The target is a glutathione-dependent formaldehyde-activating enzyme domain-containing protein from Hypocreales.

Target sequence: MTTLKPKYKPFPMNLLSQPDNNLQTYTGNCHCGHIQFTVTISPPFPEHQVASCNCSICRRNGYLLIYPLRENVTITKGDGQEGQYRFNRRKATHKFCGRCGSSVFVDFNGQEAKDVIGVNVRLLNGVDLDDLALRFVDGASHPGEYRVD

Starting antibody Fv, numbered sequentially along each chain: VH: DVQLQESGPSLVKPSQTLSLTCSVTGDSISKGSWSWIRKFPGNRLEYMGYVSSTGKAYYNPSLKSRISITRDTSKNQYYLDLNSVTTEDTATYYCANRGLGYWGQGTLVTVSA VL: DIVLTQSPATLSVTPGNSVSLSCRASQSVGTVLHWYQQKSHESPRLLIKFTNKLASGIPSRFSGSGSGTDFTLSINSVETEDFGMYFCQQSLNNRTTFGGGTKLEIK

The two are predicted to dock like this:
């Protein structure tokens, strides 16, 4: 029987694939265009796996994430002007456009074994968001101190 | 090690459907994306579209009302159908992987009365 | 769509000399530009990917440069097997286009 609930698994940060032999470059931008960037990945969508994480920040920001090497992401406008958010003792910096609110990057600040950056696929041009290879990631089972007073 | 080969008719009459097959060896077509490209007389290349690993096809907007790209993973083949052809569709047709690193040998299709 | 304009349309060269072929994009493609060779009665062959990265099996006399809108393919010491058509290609945002080609012919 087909289940409506996805199976969530821990996400290995050792990433979805970076071979040179099937590269595709996408431009991305926040809604207002203040932040613009390119990302190069292999394989291209829809073959490229996309993380859909159930943790508190990911569910609220609506992330669909890929994790290219930082060298494969080029910020063409708005570099250094992103809004930044961290919570608790987490390593990641969540970057967004302060003008329109679009969630753009998850920056691990070089603290992963490979220097990767999370990129929100929802901001990419030339991507069919209804035709993605989703990997459901269980971030909600990590111990955390997320509370709302 | 991937090899692609086009097959189909070399002559098609105007208003008919041009139908081509690409046979792929050395890799499973179910795992990648596969393209059709054509070269007109005068050496102009046009990217026509591709079928993805999910079976969904993506087309050049200039052709989208006339083109269909499909696949049969059990035969490891994918197909081009271009309907309502005119003499302006006379070209050499190539199949290739999406990254355009592997190409078939090409097949000339002439559209003539 | 991004229009790629190649010049010259035809380039005549004596074997042993060096040449440069131009590709201009109607809008910036960053470094996402690729070069293909097509000899008579053959299929296109990938030469250079991402502006300056030689494809597997391509001789080092081929090189590429450029960024943004202006790109160059260079052939150092042209050999007789190098004559044929050369195309630039880009696929930014999954919209593939090709240049009109440059024919390299013997002088």
């Amino acid at each position: 029987m087909t289940t409506l609930k996805p199976k969530y698994k821990p996400f290995p940060m050792n990433l979805l694939s970076q071979p040179d032999n099937n590269l595709q470059t996408y431009t991305g931008n926040c809604h207002c265009g203040h932040i613009q960037f390119t990302v190069t990945i292999s394989p291209p969508f829809p073959e490229h796996q996309v993380a859909s994480c159930n943790c508190s920040i990911c569910r609220r920001n609506g992330y669909l994430l890929i994790y290219p090497l930082r060298e494969n992401v080029t910020i063409t406008k708005g570099d250094g002007q992103e809004g930044q958010y961290r919570f608790n003792r987490r390593k990641a910096t969540h970057k967004f456009c302060g003008r329109c609110g679009s969630s753009v990057f998850v920056d691990f600040n070089g603290q992963e074994a490979k220097d990767v950056i999370g990129v929100n696929v929802r901001l990419l041009n030339g991507v069919d968001l209804d035709d993605l290879a989703l990997r459901f990631v269980d971030g909600a089972s990590h111990p955390g101190e997320y509370r709302v007073d | 090690d991937v090899q692609l080969q086009e097959s189909g008719p070399s002559l098609v009459k105007p208003s008919q459907t041009l139908s081509l097959t690409c046979s792929v060896t050395g890799d499973s077509i179910s795992k990648g994306s596969w393209s059709w490209i054509r070269k007109f007389p005068g050496n102009r290349l046009e990217y026509m579209g591709y079928v993805s690993s999910t079976g969904k096809a993506y087309y050049n907007p200039s052709l989208k009302s006339r083109i269909s790209i499909t696949r049969d993973t059990s035969k490891n083949q994918y197909y081009l159908d271009l309907n309502s052809v005119t003499t302006e569709d006379t070209a050499t047709y190539y199949c290739a992987n999406r990254g355009l690193g592997y190409w078939g040998q090409g097949t000339l299709v002439t559209v003539s009365a | 769509d991004i229009v790629l304009t190649q010049s010259p349309a035809t380039l005549s060269v004596t074997p042993g000399n060096s040449v440069s072929l131009s590709c201009r994009a109607s809008q910036s493609v960053g470094t996402v530009l690729h070069w293909y060779q097509q000899k008579s009665h053959e299929s296109p062959r990938l030469l250079i990917k991402f502006t300056n990265k030689l494809a597997s099996g391509i001789p080092s006399r081929f090189s590429g440069s450029g960024s943004g809108t202006d790109f160059t393919l260079s052939i150092n010491s042209v050999e007789t097997e190098d004559f044929g058509m050369y195309f630039c290609q880009q696929s930014l945002n999954n919209r593939t286009t090709f240049g009109g080609g440059t024919k390299l012919e013997i002088k």

All structures and binding effects described here are computed rather than measured, and would need to be confirmed by experiment.

The first mutant carries H:Ser53Asn/H:Thr54His in CDR-H2 (H: and L: mark the binder's heavy and light chains, and target residues have no prefix). In the starting design, which is the initial reference, H:Ser53 lies against Glu47 and makes side-chain and backbone hydrogen bonds to it. H:Thr54 touches Pro46 and Asp131 and hydrogen-bonds to the latter. Applied to this binder, the pair is predicted to be beneficial for binding the target, and the mutant becomes the reference.

H:Asn53 still lies against Glu47, without the hydrogen bonds, while H:His54 keeps the bond to Asp131 and reaches Ala133. Elsewhere, the H:Ser33 backbone bonds to Glu47, L:Asn94 gains packing and a hydrogen bond with Tyr26, and L:Asn93 loses its packing against Thr27. The benefit may come from the longer reach of histidine or from a small adjustment across the interface, but neither edit can be credited alone.

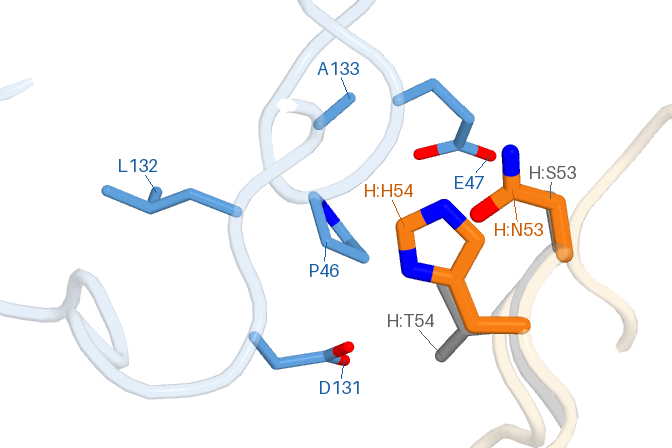
H:Ser53Asn/H:Thr54His near Pro46, Glu47, Asp131 and Ala133, with old side chains in gray, new ones in orange and target residues in blue. Here and below, any dashes link polar atoms that lie close in one sampled model; some don't hold up in repeat predictions, and the text doesn't count them.

The next mutant combines H:Tyr50Leu in CDR-H2 with H:Gly99Phe in CDR-H3. H:Tyr50 only grazes Phe45 and Pro46, and H:Gly99 has similarly faint contact with Asn22. In this variant, the modelled interaction with the target is preserved, and the reference stays as it is. H:Leu50 makes no lasting contact, whereas H:Phe99 rests against Asn22 and Pro44. Either the added packing is worth little, or it is offset by the loss of the tyrosine.

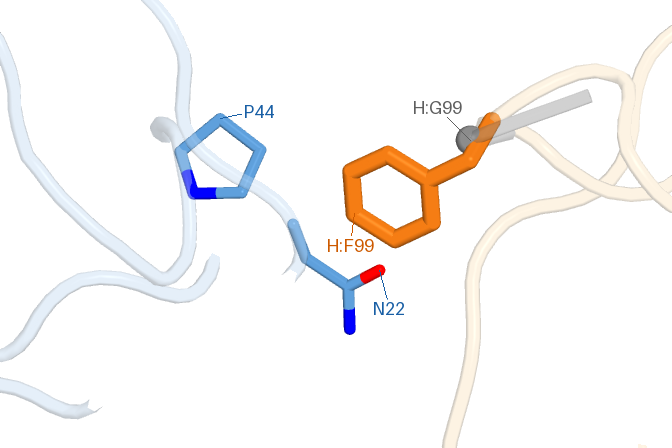
H:Gly99Phe with target residues Asn22 and Pro44.

L:Gly30Phe places an aromatic ring in CDR-L1, at a position that has no consistent contact with the target. The binder bearing this edit is predicted to outperform the reference and takes its place. L:Phe30 lies across Thr27 and Thr38, both in target strands. Threonine offers a methyl group as well as a hydroxyl, so the ring probably gains by covering a partly nonpolar surface that glycine cannot reach.

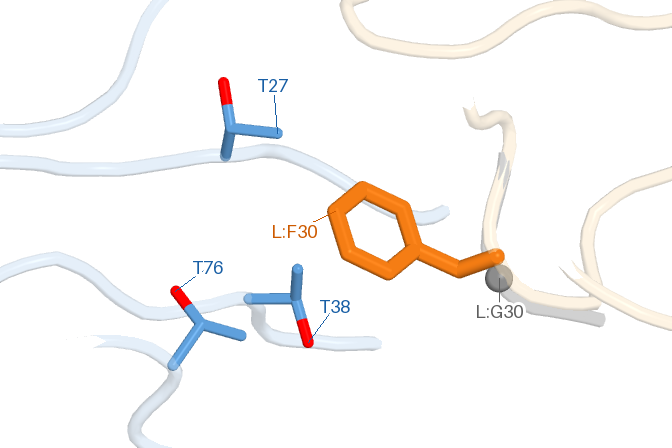
L:Gly30Phe with target residues Thr27, Thr38 and Thr76.

L:Leu92Gln/L:Asn94Asp alters CDR-L3. L:Leu92 sits against Thr25 and Thr27, while L:Asn94 touches Tyr26 and hydrogen-bonds to it and to the Phe45 backbone. When the pair is introduced into the reference, predicted binding is greatly weakened, and the edits are dropped. The mutant cannot be placed reliably on the target, so its contacts are unknown. Glutamine may be too polar to replace the leucine, and aspartate adds a charge while removing the side-chain donor that a backbone carbonyl would need. Either change could be responsible.

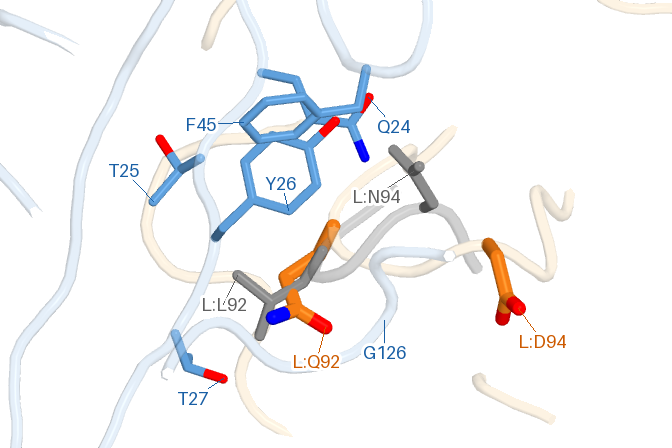
L:Leu92Gln/L:Asn94Asp with target residues Gln24 to Thr27, Phe45 and Gly126.

H:Ser52Pro/H:Arg98Pro puts prolines into CDR-H2 and CDR-H3. In the reference, H:Ser52 touches Pro46 and hydrogen-bonds to Asp131, and H:Arg98 bonds to the Phe45 backbone. Applied to this binder, the edits are predicted to be beneficial for binding, and both are carried forward.

H:Pro52 stays against Pro46, while H:Pro98 has no persistent partner on the target. H:His54 trades its bond to Asp131 for packing against Pro46, and H:Lys56 gains a salt bridge to Asp131. Glu47 loses its bonds to H:Ser33 and pairs with the H:Gly32 backbone instead. Proline restricts the backbone and offers a nonpolar ring, so it may hold these loops in a shape that suits Pro46 and the nearby carboxylates. The share of each edit is unresolved.

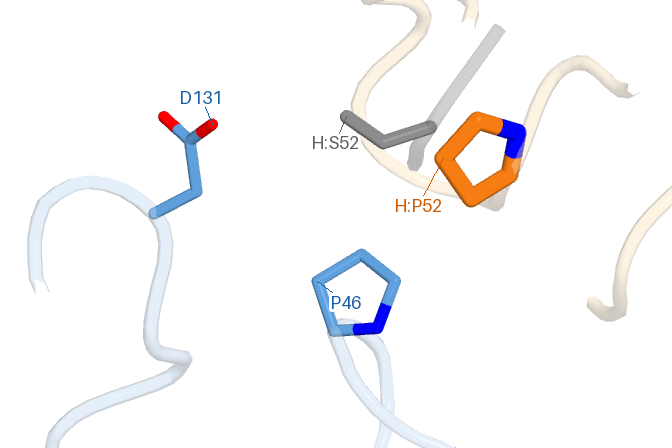
H:Ser52Pro with target residues Pro46 and Asp131.

H:Gly32Trp/H:Leu100Val changes the CDR-H1 glycine whose backbone now bonds to Glu47, along with a CDR-H3 leucine that leans on Asn22. In this variant, the computed interaction is weakened, and the reference is retained. H:Trp32 loses the backbone bond and only brushes Asn21, Asn22 and Glu47, while H:Val100 still meets Asn22. The salt bridge from H:Lys56 to Asp131 also disappears, although H:Ser33 and H:Asn53 gain bonds to Glu47 and the L:Ser91 backbone bonds to Gln24. The bulky indole may displace CDR-H1, but a cost from the valine cannot be excluded.

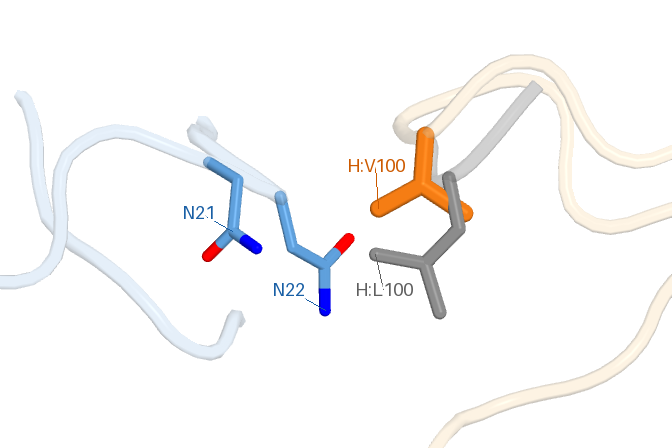
H:Leu100Val with target residues Asn21 and Asn22.

H:Asn53Ser/L:Ser91Asn restores the starting serine in CDR-H2 and lengthens a polar side chain in CDR-L3. H:Asn53 lies against Glu47, and L:Ser91 hydrogen-bonds to Gln24. The binder bearing these edits is predicted to perform like the reference, and they are not kept. H:Ser53 maintains the packing, and L:Asn91 bonds to Gln24 through its backbone. L:Asn93 regains packing against Thr27, while L:Asn94 gives up its bonds to Gln24 and Tyr26 and shifts its packing from Tyr26 to Gln24. This polar network seems able to rearrange at little net cost.

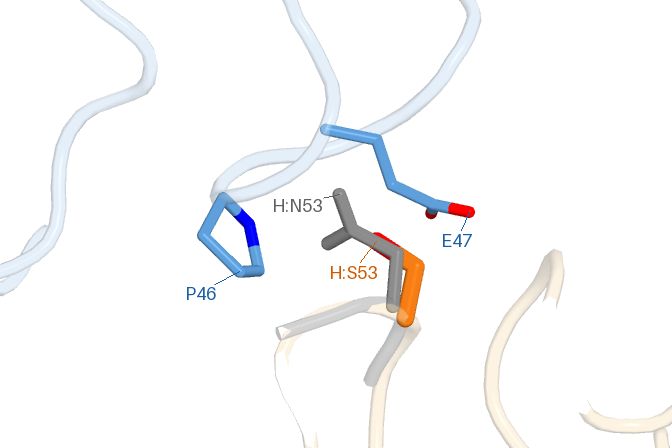
H:Asn53Ser with target residues Pro46 and Glu47.

H:Gly32Ile/H:Leu100Ile puts isoleucine in place of both the glycine bonded to Glu47 and the leucine touching Asn22. When these edits are introduced into the reference, modelled binding is weakened, and they are discarded. H:Ile100 keeps the Asn22 contact, but H:Ile32 scarcely reaches Glu47. The H:Asn53 backbone bonds to that glutamate instead, and H:Tyr58 loses its bond to Asp131. As with tryptophan, a side chain in place of H:Gly32 may disturb both CDR-H1 and neighbouring CDR-H2, although the accompanying edit again prevents a firm assignment.

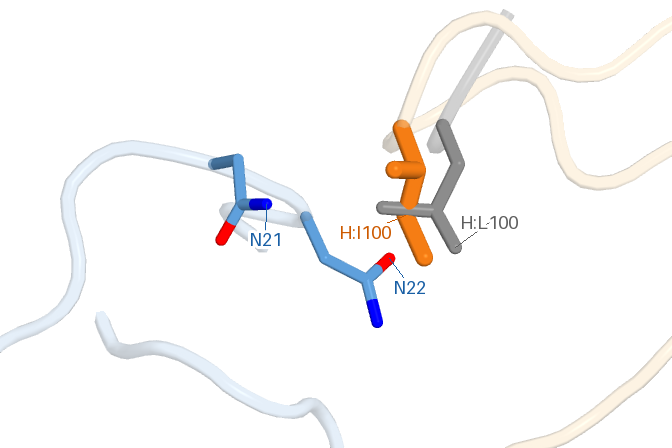
H:Leu100Ile with target residues Asn21 and Asn22.

H:Leu100Val/L:Asn94Gly shortens a side chain in each CDR3. H:Leu100 touches Asn22, and L:Asn94 rests against Tyr26 while hydrogen-bonding to Gln24, Tyr26 and the Phe45 backbone. Applied to this binder, the combination is predicted to be detrimental to binding, so the reference stands. H:Val100 remains against Asn22, L:Gly94 keeps only a glancing contact with Gln24, and L:Ser91 switches to a backbone bond with that residue. Loss of the asparagine amide is a plausible cause, particularly its link to Phe45, which survives in the H:Asn53Ser/L:Ser91Asn mutant. The valine may also contribute.

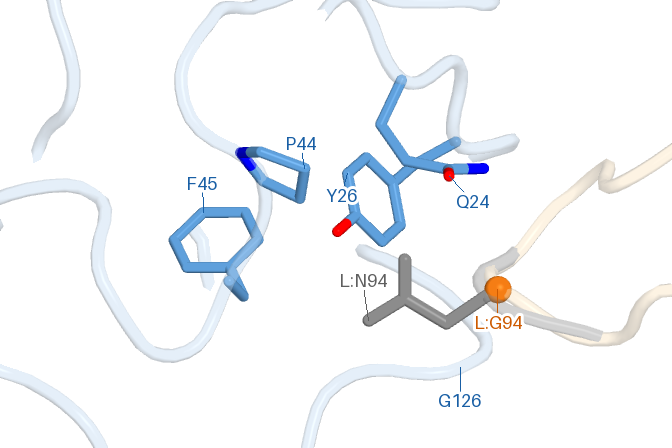
L:Asn94Gly with target residues Gln24, Tyr26, Pro44, Phe45 and Gly126.

H:Leu100Asn, made alone, exchanges the leucine beside Asn22 for a polar residue of similar size. In this variant, the predicted interaction is preserved, and the reference is unchanged. H:Asn100 makes no sustained contact with the target, which suggests that packing against Asn22 adds little. The valine and isoleucine mutants retain that packing, so their losses more likely arise from their partner edits or from an effect of β-branching on the loop.

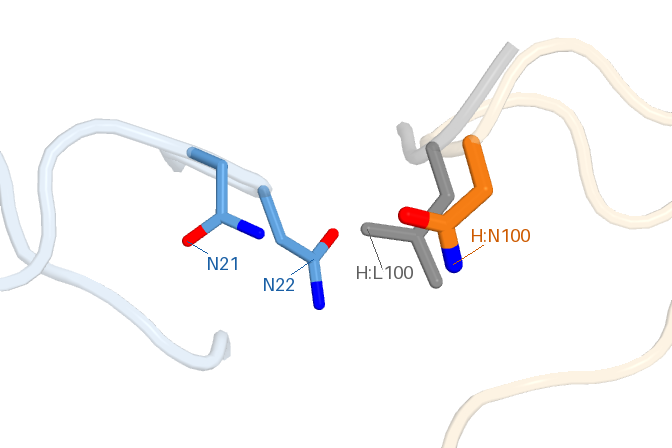
H:Leu100Asn with target residues Asn21 and Asn22.

H:Tyr58His/L:Asn93Leu changes CDR-H2 and CDR-L3 together. H:Tyr58 hydrogen-bonds to Asp131. L:Asn93 pairs backbone to backbone with Thr25, bonds to the backbone and side chain of Thr27, and touches Asn125. The binder bearing these edits is predicted to underperform the reference by a wide margin and is set aside. No dependable binding arrangement emerges for it. Leucine cannot reproduce the amide's hydrogen bonds to the target strand, and histidine may be too short to reach Asp131, but these explanations cannot be separated.

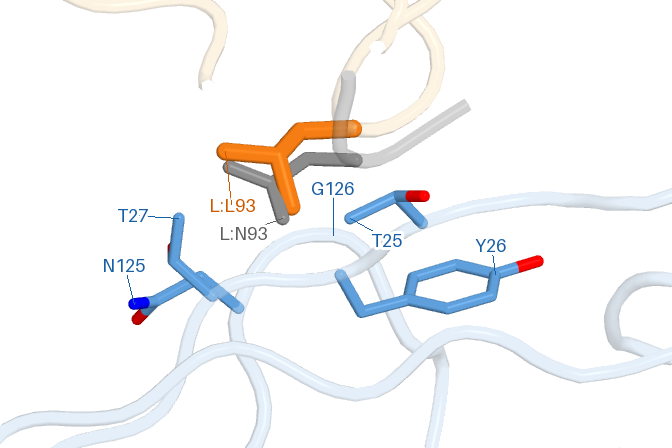
L:Asn93Leu laid onto the reference pose, with target residues Thr25, Tyr26, Thr27, Asn125 and Gly126.

L:Leu92Tyr replaces the leucine that lies against Thr25 and Thr27. When it is introduced into the reference, computed binding is greatly weakened, and leucine is retained. The position of the mutant on the target is too uncertain to assign contacts, but here the loss belongs to a single edit. A long, rigid ring with a polar tip probably fits this strand surface poorly. A preference for a medium-sized aliphatic side chain would also agree with the earlier mutant containing L:Leu92Gln.

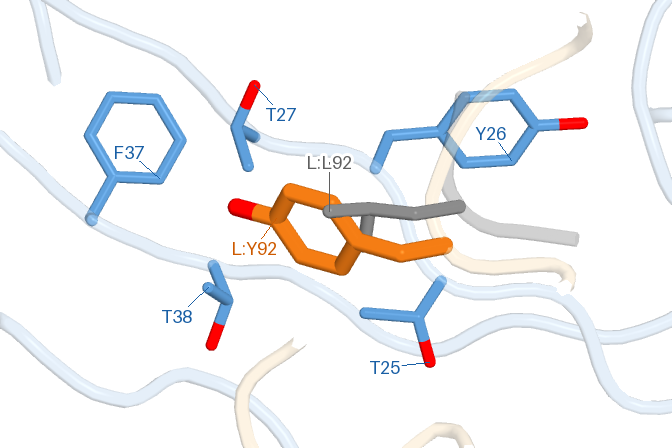
L:Leu92Tyr laid onto the reference pose, with target residues Thr25, Tyr26, Thr27, Phe37 and Thr38.

H:Lys31Tyr/H:Leu100Tyr introduces tyrosines into CDR-H1 and CDR-H3. H:Lys31 makes only marginal contact with Glu47, and H:Leu100 leans on Asn22. Applied to this binder, the pair is predicted to be strongly detrimental to binding and is not adopted. The modelling yields no well-defined complex, and the modest original contacts do not explain so large an effect. One or both rings might crowd the interface or reshape a loop.

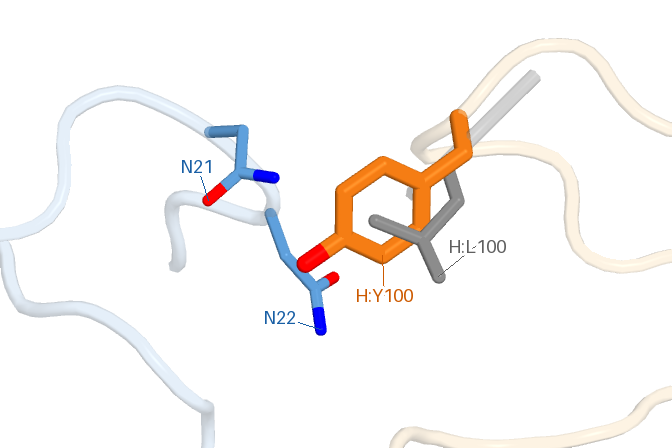
H:Leu100Tyr laid onto the reference pose, with target residues Asn21 and Asn22.

H:Gly32Glu changes only the glycine whose backbone bonds to Glu47. In this variant, the modelled interaction is severely weakened, and glycine stays. H:Glu32 hydrogen-bonds to Asn22, leaving Glu47 to bond with H:Ser33 and the H:Asn53 backbone. At Asp131, the H:Lys56 salt bridge gives way to a backbone bond and the H:Tyr58 bond is lost. L:Ser91 also loses its bond to Gln24.

Tryptophan, isoleucine and glutamate mutants all lack the glycine's bond to Glu47 and lose an interaction with Asp131, which suggests that this position has little room for a side chain. Repulsion from Glu47 could explain why glutamate costs the most.

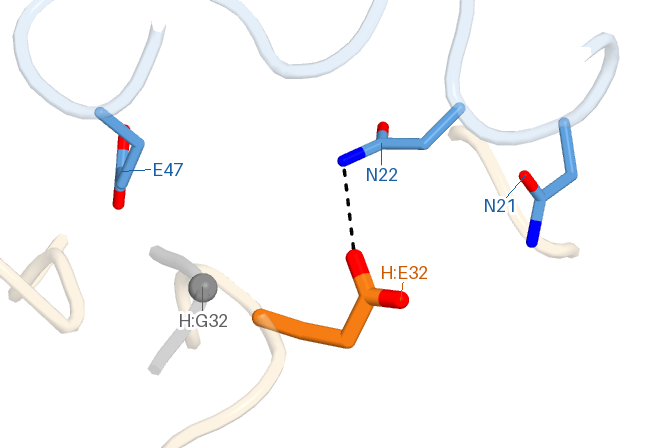
H:Gly32Glu with target residues Asn21, Asn22 and Glu47.

H:Gly99Ala adds a methyl group to the CDR-H3 glycine that grazes Asn22. The binder bearing it is expected to perform like the reference, which remains in place. H:Ala99 only skims Asn21 and Asn22, and the L:Ser91 backbone gains a bond to Gln24. Together with the earlier phenylalanine mutant, this suggests a position that accepts a side chain without gaining much from it.

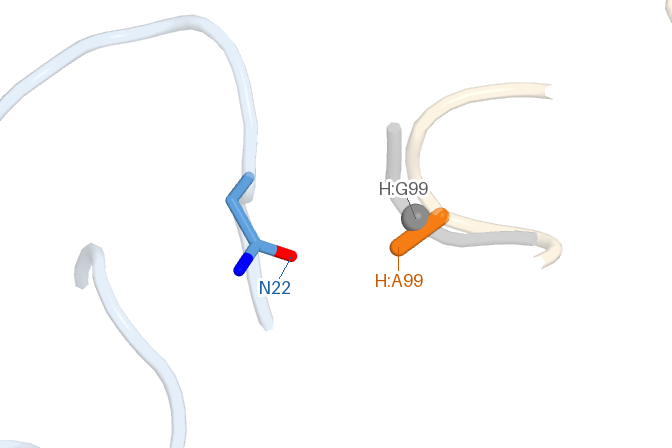
H:Gly99Ala with target residue Asn22.

The best design overall carries H:Ser52Pro/H:Ser53Asn/H:Thr54His/H:Arg98Pro/L:Gly30Phe. It is predicted to bind far better than the starting Fv, and its interface is modelled with confidence.

Final sequence: VH: DVQLQESGPSLVKPSQTLSLTCSVTGDSISKGSWSWIRKFPGNRLEYMGYVPNHGKAYYNPSLKSRISITRDTSKNQYYLDLNSVTTEDTATYYCANPGLGYWGQGTLVTVSA VL: DIVLTQSPATLSVTPGNSVSLSCRASQSVFTVLHWYQQKSHESPRLLIKFTNKLASGIPSRFSGSGSGTDFTLSINSVETEDFGMYFCQQSLNNRTTFGGGTKLEIK

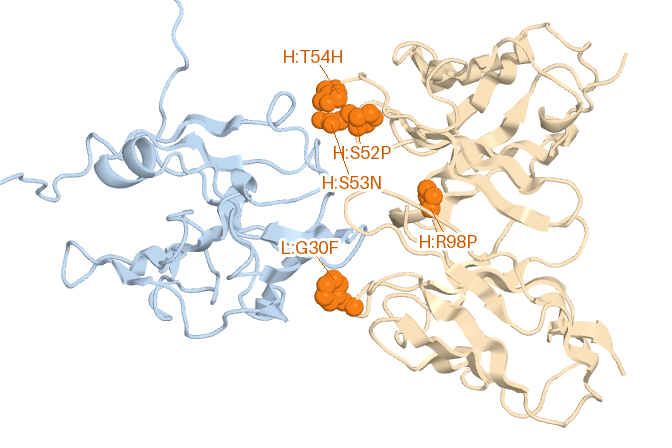
The whole final complex, with the target in pale blue, the binder in pale orange and side chains that differ from the start as orange spheres.

On the target's strands, the predictions favor nonpolar cover for the threonines alongside neutral hydrogen-bonding groups. L:Phe30, the only gain traced to a single edit, covers Thr27, Thr38 and Thr76 in the final model. Aliphatic L:Leu92 lies against Thr25 and Thr27, supported by the untested L:Val32 on Thr25 and L:Phe50 on Leu23. Asparagine appears preferred at L:Asn93, which bonds to Thr25 and Thr27, and at L:Asn94, which links Gln24, Tyr26 and Phe45, although that evidence comes from paired edits.

Around Pro46 and the acidic residues, the predictions favor H:Gly32 for its backbone bond to Glu47, with H:Asn53 alongside and the rings of H:Pro52 and H:His54 against Pro46. Positively charged H:Lys56 pairs with Asp128 and Asp131, and H:Tyr58 donates a hydrogen bond to Asp131. CDR-H3 seems to supply little direct binding in these models, since H:Pro98 makes no lasting contact and neither adding nor removing packing at Asn22 comes with a clear change.

The predictions argue most firmly against an acidic residue in place of H:Gly32 and tyrosine in place of L:Leu92. With less certainty about the individual edits, they also disfavor bulky replacements for H:Gly32, glutamine for L:Leu92, removal of the L:Asn93 or L:Asn94 amide, histidine for H:Tyr58, and paired tyrosines at H:Lys31 and H:Leu100.